Interviewer: What is the target, and where does the binder sit?

Designer: It is the tetrapod cohesin loading complex subunit SCC4 homolog, possibly just one domain. A nanobody sits on a mostly helical site that mixes hydrophobic, polar and charged side chains. Every structure, gain, loss and tie here is computed, not measured.

Interviewer: The target sequence is: MLAAVLPTTNPIVSSSSQEQARWWLPYYTKWAMENDHSQPLTGKQALNILHMAIEPILAHGAVLDKGRAMFLVAKCQVASAASYSPQKKTEALESAILNLNEAKTYFGMVDCKEQIRDILYLQARLYNSLGRVQERNKCSMLFRQIHQELPSHGVSLLLRL

The starting nanobody, numbered sequentially rather than by an antibody scheme, is: QVQLQESGGGLVQAGESLRLSCAASGGTSSIQAMGWFRQAPGKEREFVASILWIEEITYAMDFVKGRFTISRDNSKNTLYLQMNSLKPEDTAVYYCAAGTRYSRFKNPRDADYWGQGTQVTVSS

In silico complex, binder last:
């Protein structure tokens, strides 16, 4: 449900959505049991639910879960930004970039290169939307570098042949 | 750096209202949360109310819920605290604070920037 109301969150939806749904499930289940569910959640509604989980996770959670939480906050901010005025949209995208930097730090602590690659992709899109071409180009370059370092997707197909 | 300037404090009678303002300037694009804390004589600084800056989701302590309202000016980088039905126990120095991390902003350690404070005194 929560993952379905995000703006489908792009090319990583299937994998990222399942992780987000599983991670979010206790809080979403409590919400679902207490509320009418005939309407899909918006990014803002998702943030209203998510904010109750963030501080316990950041205080007591594993580093990987901290990264996942901050990544999810940023995705929800981006989704919410579509309905904002131009100035508020800019503020939301800039805030999302900051939260993505924090997520990237957590994923770096556990060497989770696939998530760092996905964050760089999103950051490049956000910088592009903000007209920050130099930052976009840097994120795109780092994305390609990490993508080339990941052995399994293209290479694992070849190894099966 | 972010700079915070409070205003609107003063002396009032119990039952009256005040509105505190906090103007933010400097590198304000990094702000993700803002809030109000207060410190009465001989006590530790305590959380009053906070707001997620972009989302405008608000939090408040139970003892002020229904009486105090935190809000953001949509056209300025200004935070407000509307304080209604003031009581003598609300007497304190009120501090504006801002943070650069996403949080509910309930702990003083969440704040990266502080204002200098404005005195609120409520006489019986």
């Amino acid at each position: 449900m929560l993952a379905a109301v995000l703006p489908t969150t792009n090319p990583i939806v299937s994998s990222s959505s399942q992780e987000q749904a599983r991670w979010w499930l206790p809080y979403y289940t409590k919400w679902a049991m207490e509320n009418d569910h005939s309407q899909p959640l918006t990014g803002k509604q998702a943030l209203n639910i998510l904010h109750m989980a963030i501080e316990p996770i950041l205080a007591h959670g594993a580093v990987l879960d901290k990264g996942r939480a901050m990544f999810l906050v940023a995705k929800c901010q981006v989704a919410s930004a579509a309905s904002y005025s131009p100035q508020k949209k800019t503020e939301a995208l800039e805030s999302a970039i900051l939260n993505l930097n924090e997520a990237k730090t957590y994923f770096g602590m556990v060497d989770c290169k696939e998530q760092i690659r996905d964050i760089l992709y999103l950051q490049a899109r956000l910088y592009n939307s903000l007209g920050r071409v130099q930052e976009r180009n840097k994120c795109s370059m780092l994305f390609r570098q990490i993508h080339q370092e990941l052995p399994s997707h293209g290479v694992s197909l070849l190894l099966r042949l | 750096q972010v700079q915070l300037q409070e205003s609107g404090g003063g002396l009032v009678q119990a039952g009256e209202s005040l509105r505190l303002s906090c103007a933010a300037s400097g590198g304000t694009s990094s702000i993700q949360a803002m809030g109000w804390f207060r410190q009465a004589p001989g006590k530790e600084r305590e959380f009053v109310a906070s707001i997620l800056w972009i989302e405008e989701i608000t939090y408040a302590m139970d003892f002020v819920k229904g009486r105090f309202t935190i809000s953001r000016d949509n056209s300025k980088n200004t935070l407000y605290l509307q304080m209604n039905s003031l009581k003598p126990e609300d007497t304190a120095v009120y501090y504006c604070a801002a943070g650069t991390r996403y949080s509910r902003f309930k702990n003083p350690r969440d704040a990266d920037y502080w204002g200098q404070g404005t005195q609120v005194t409520v006489s019986s």

Does I57M make it a worse binder?

Designer: No, it is predicted to be about equivalent. In CDR2, Met57 keeps isoleucine's contacts with target Leu47 and Asn48 and adds His51, to no clear benefit. Only improvements carry forward, so the start remains the working design.

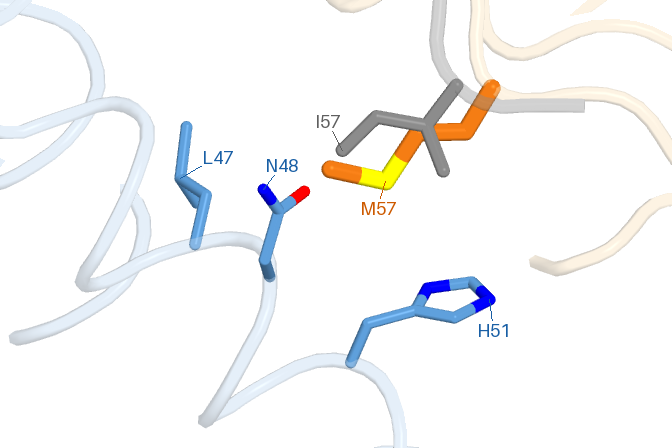
I57M beside target Leu47, Asn48 and His51, with the old side chain gray, the new one orange and target residues blue. Each close-up shows one of several predicted models, with close polar atoms joined by dashes; the discussion ignores those that don't recur across predictions.

Interviewer: Does E55R disrupt association?

Designer: Yes, severely, in the prediction. The binder's Glu55, in CDR2, touches target Leu47 and hydrogen-bonds to Gln77. With arginine, no reliable pose emerges. A positive charge may be unwelcome near target Lys44 and Lys88.

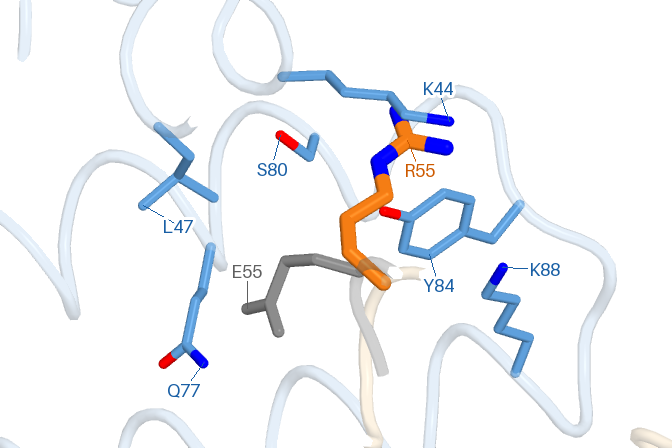
E55R laid onto the earlier pose, near target Lys44, Leu47, Gln77 and Lys88.

Interviewer: Tell me what I54V/E56D does to affinity.

Designer: It leaves predicted affinity about unchanged. In CDR2, Val54 loses packing against target Tyr84 and Lys88 but keeps Glu91, Ala92 and a backbone hydrogen bond to Lys88. The shorter Asp56 preserves the binder's salt bridge to that lysine.

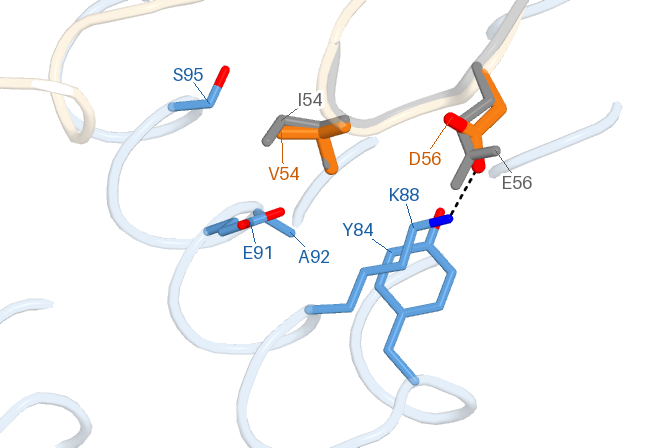
I54V/E56D near target Tyr84, Lys88, Glu91 and Ala92.

Interviewer: Sort S29T: stronger, weaker or no change?

Designer: No real change is predicted. Serine and threonine alike only graze target Glu94 and Leu98 from this CDR1 position.

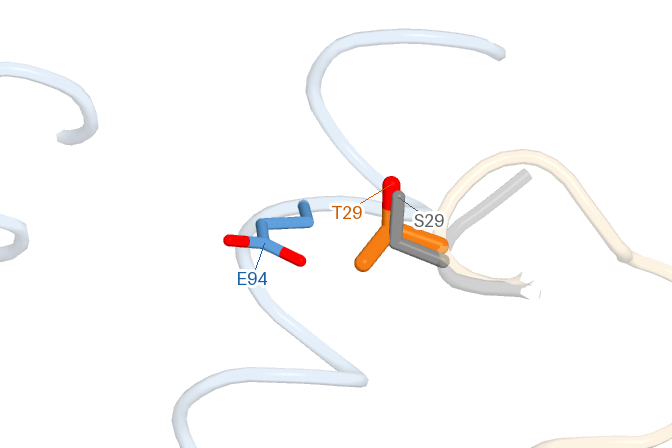
S29T beside target Glu94.

Interviewer: Briefly: R101K and binding?

Designer: Little computed effect. In CDR3, lysine keeps the salt bridge to target Glu102, though arginine's hydrogen bond to target Tyr106 goes. That bond appears dispensable.

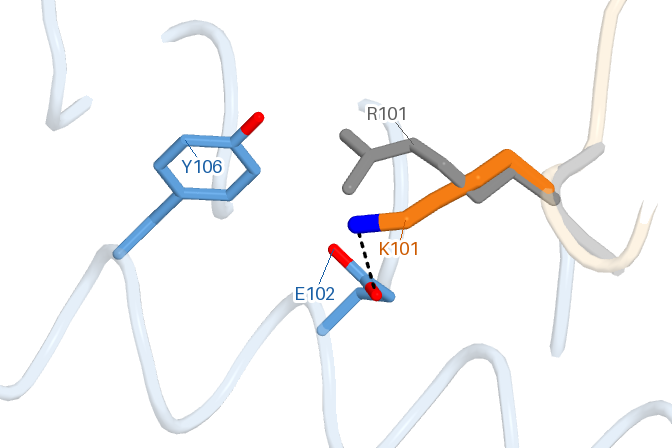
R101K near target Glu102 and Tyr106.

Interviewer: Is Q32N worse at binding?

Designer: Yes, it is predicted to be far worse. Gln32 in CDR1 hydrogen-bonds to target Ser95 and Asn99, while the variant cannot be placed with confidence. Asparagine offers the same amide on a shorter arm, so reach probably matters.

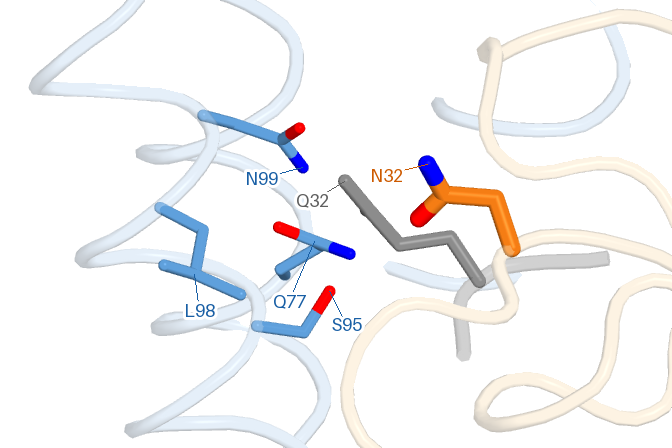
Q32N near target Ser95, Leu98 and Asn99.

Interviewer: Does Y102M disrupt association?

Designer: Yes, modelled association weakens. Tyr102 in CDR3 rests on the target's hydrophobic Leu47, Ile54 and Val73. Methionine trades target Ile54 for His51, and its flexible chain may fill this patch less well than a ring.

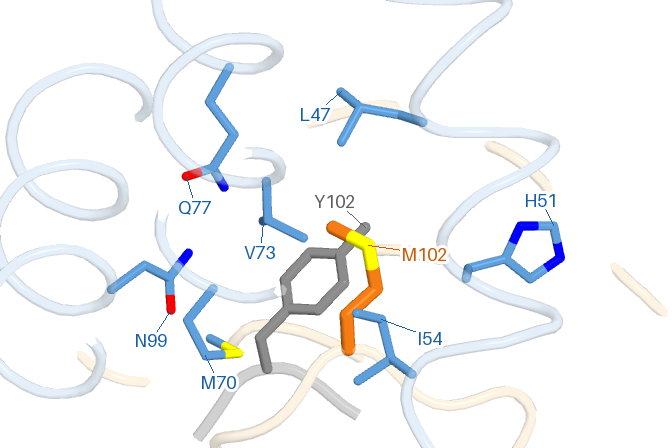
Y102M among target Leu47, His51, Ile54 and Val73.

Interviewer: What does Y102N do to affinity?

Designer: It sharply lowers predicted affinity, leaving no dependable pose. Small, polar asparagine presumably cannot cover the hydrophobic patch that tyrosine occupies.

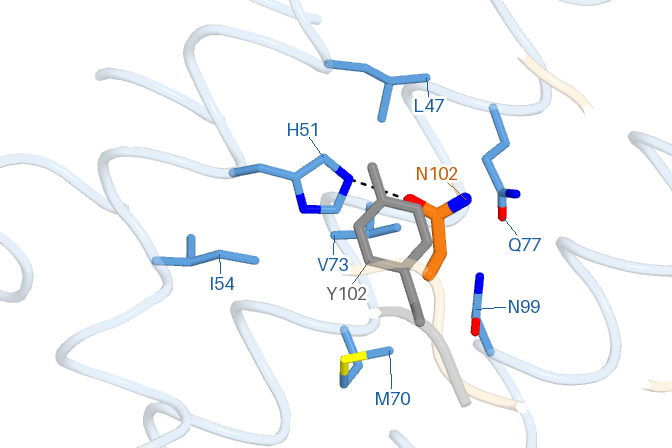
Y102N among target Leu47, Ile54 and Val73.

Interviewer: Is I54A stronger, weaker or unchanged?

Designer: Weaker, by the prediction. Alanine still touches target Glu91 and Ala92 but loses Tyr84 and Lys88, including the backbone hydrogen bond. It may be too small to seat the loop.

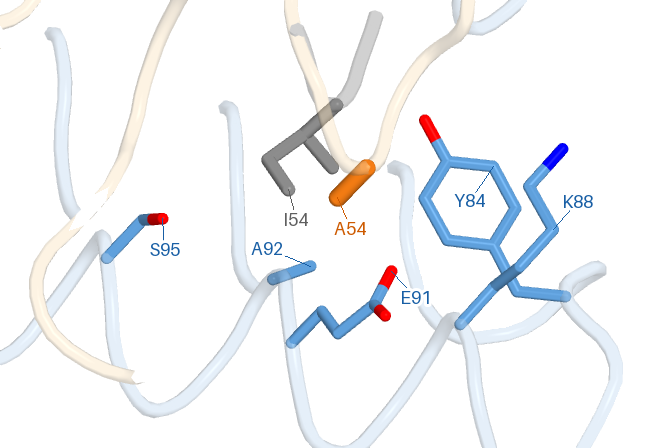
I54A near target Tyr84, Lys88, Glu91 and Ala92.

Interviewer: Briefly: Q32D/I57M and binding?

Designer: Predicted binding is badly impaired, and the pose is uncertain. Since I57M alone is neutral, aspartate is the likely cause. It is shorter than glutamine, charged, and unable to donate a side-chain hydrogen bond to target Ser95 or Asn99.

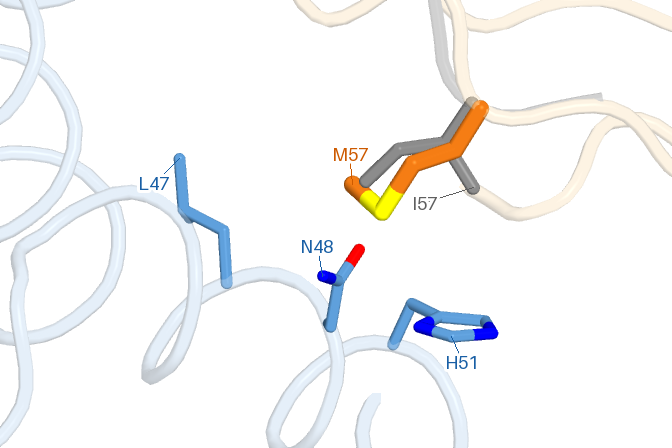
I57M beside target Leu47, Asn48 and His51.

Interviewer: Is I54V alone a worse binder?

Designer: No, it is predicted to be better, and becomes the working design. Valine gives up packing on target Tyr84 and Lys88 but, unlike alanine, keeps the backbone bond to Lys88. The contacts don't explain the gain. The earlier tie suggests that E56D offsets it.

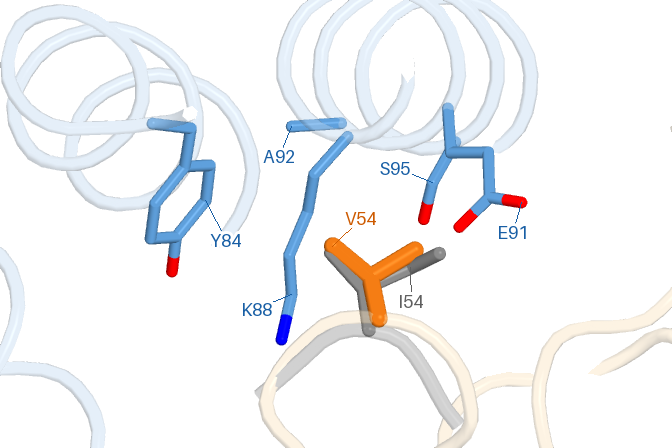
I54V near target Tyr84, Lys88, Glu91 and Ala92.

Interviewer: Does adding S103R disrupt association?

Designer: No, it promotes modelled association and is kept. Ser103 in CDR3 touches only target Glu55. Arginine also reaches target Leu58 and forms a salt bridge with Glu102, so a long, positive side chain seems to suit this acidic area.

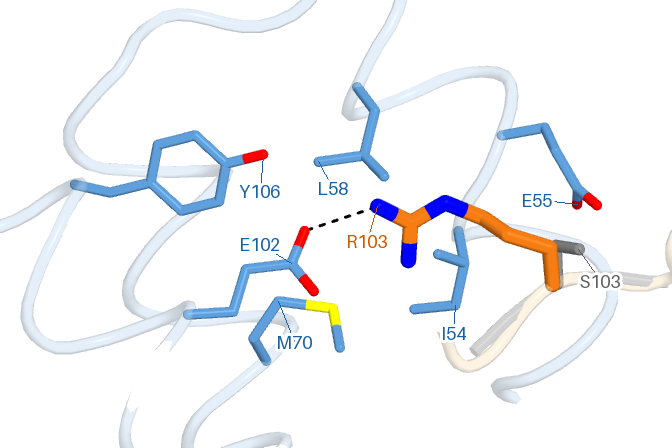
S103R near target Glu55, Leu58 and Glu102.

Interviewer: Tell me what I57Y/Y102W does to affinity.

Designer: It raises predicted affinity, and both changes join the working design. The binder's Tyr57 keeps contact with target Leu47, Asn48 and His51 and adds a hydrogen bond to Asn48's backbone. Before this step, binder Tyr102 packs only against target Val73; tryptophan also covers Leu47, Leu50, His51, Ile54 and Asn99. Nearby, binder Tyr59 gains a hydrogen bond to target His51. Larger rings plausibly fill the site better, but neither change can be credited alone.

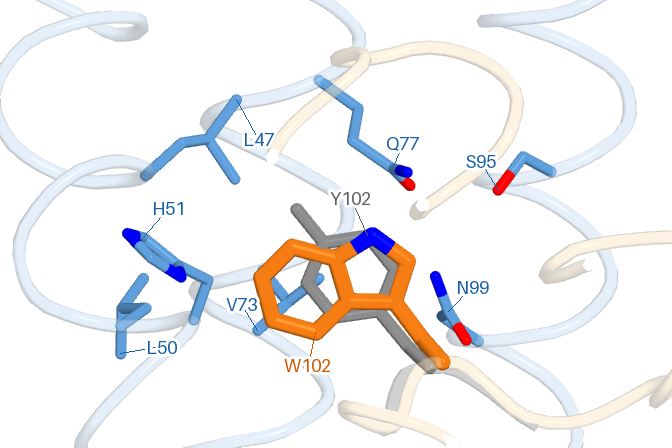
Y102W among target Leu47, Leu50, His51, Val73 and Asn99.

Interviewer: Sort R104K: stronger, weaker or no change?

Designer: Essentially no change is predicted, so arginine stays. At this CDR3 position, lysine loses the salt bridge to target Glu55 but keeps the backbone hydrogen bond to it, along with packing on Met52 and Glu55.

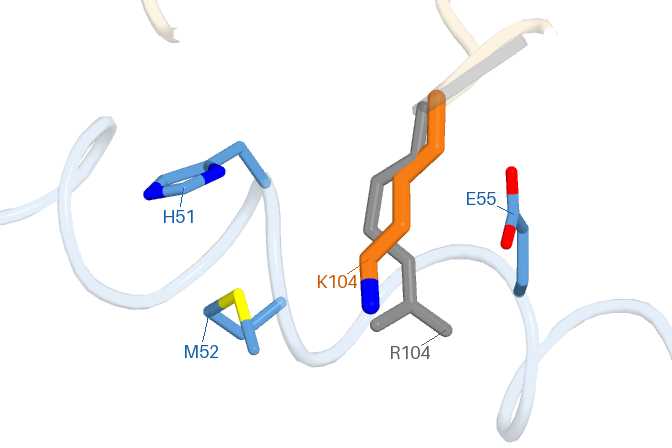
R104K near target His51, Met52 and Glu55.

Interviewer: Briefly: Q32Y and binding?

Designer: It greatly impairs predicted binding. Tyrosine still lies against target Ser95 and Leu98, but the hydrogen bonds to Ser95 and Asn99 vanish. The binder's Arg101 and Arg104 also lose their salt bridges, suggesting that the bulky ring unsettles the wider interface.

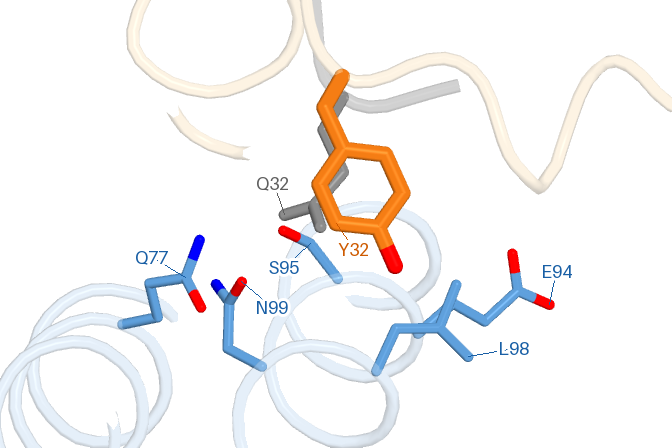
Q32Y near target Ser95, Leu98 and Asn99.

Interviewer: Is L52I/E55R worse at binding?

Designer: Yes, far worse in the prediction. In CDR2, Ile52 makes closer contact with target His51, but Arg55 loses glutamate's bond to target Gln77 and merely brushes Lys44. Given its earlier result alone, E55R is probably responsible.

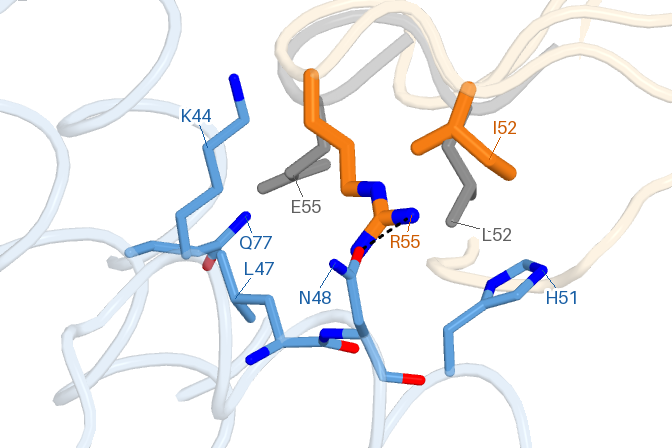
L52I/E55R near target Lys44, His51 and Gln77.

Interviewer: Does S29N/R101Y disrupt association?

Designer: No, computed association is about the same, and neither change is kept. The binder's Asn29 settles against target Glu94, while its Tyr101 replaces the salt bridge to target Glu102 with packing. Both positions may be tolerant, or the effects may cancel.

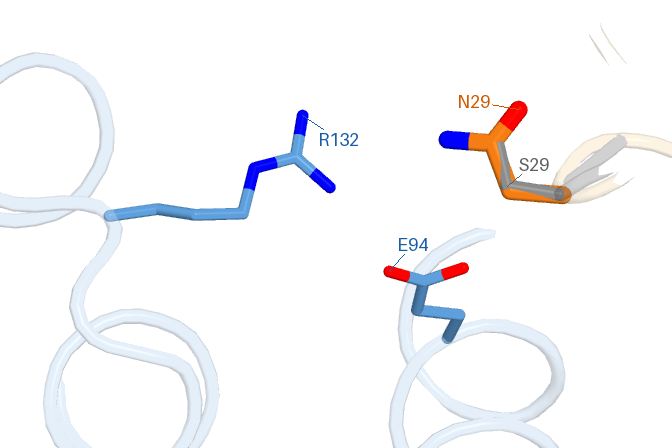
S29N near target Glu94 and Arg132.

Interviewer: What does W53K do to affinity?

Designer: It leaves expected affinity about unchanged. Trp53 in CDR2 hardly reaches target Glu91. Lysine lies against that glutamate but forms no salt bridge, despite the opposite charges.

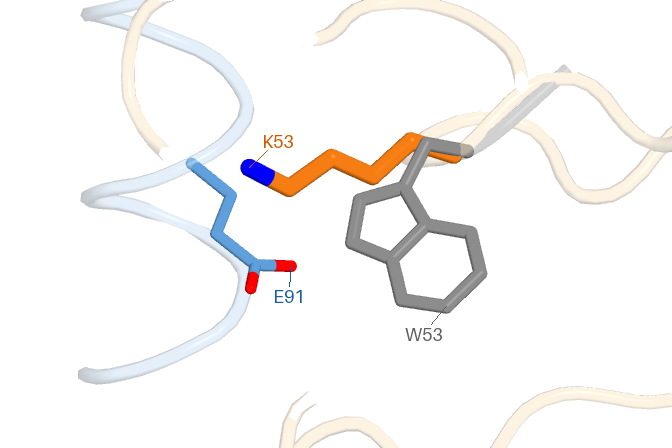
W53K beside target Glu91.

Interviewer: Which design is best overall?

Designer: The one carrying I54V/I57Y/Y102W/S103R. It is predicted to bind far better than the start, with a confidently modelled interface.

Its sequence is: QVQLQESGGGLVQAGESLRLSCAASGGTSSIQAMGWFRQAPGKEREFVASILWVEEYTYAMDFVKGRFTISRDNSKNTLYLQMNSLKPEDTAVYYCAAGTRWRRFKNPRDADYWGQGTQVTVSS

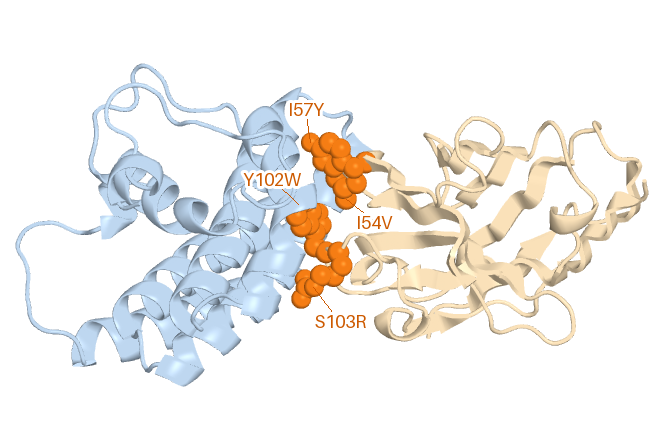
The final complex, with the target pale blue, the binder pale orange and the side chains of I54V/I57Y/Y102W/S103R as orange spheres.

Interviewer: So what does this target want from a binder?

Designer: The predictions favor keeping two polar anchors on the binder: Gln32, bonded to target Ser95 and Asn99, and Glu55, bonded to target Gln77. They favor large aromatics, Trp102 together with Tyr57, over the surface around target Leu47, His51 and Val73. Binder position 54 does best with valine, and position 103 with arginine reaching target Glu102.

Salt bridges from binder Glu56 to target Lys88, and from framework Arg72 to target Glu91, persist from the start. Binder positions 29, 53, 101 and 104 tolerate the replacements tried, without gain.

On the binder, the predictions argue against shortening or enlarging Gln32, reversing the charge of Glu55, trimming position 54 to alanine, or giving up the aromatic ring at 102, especially for a small polar group.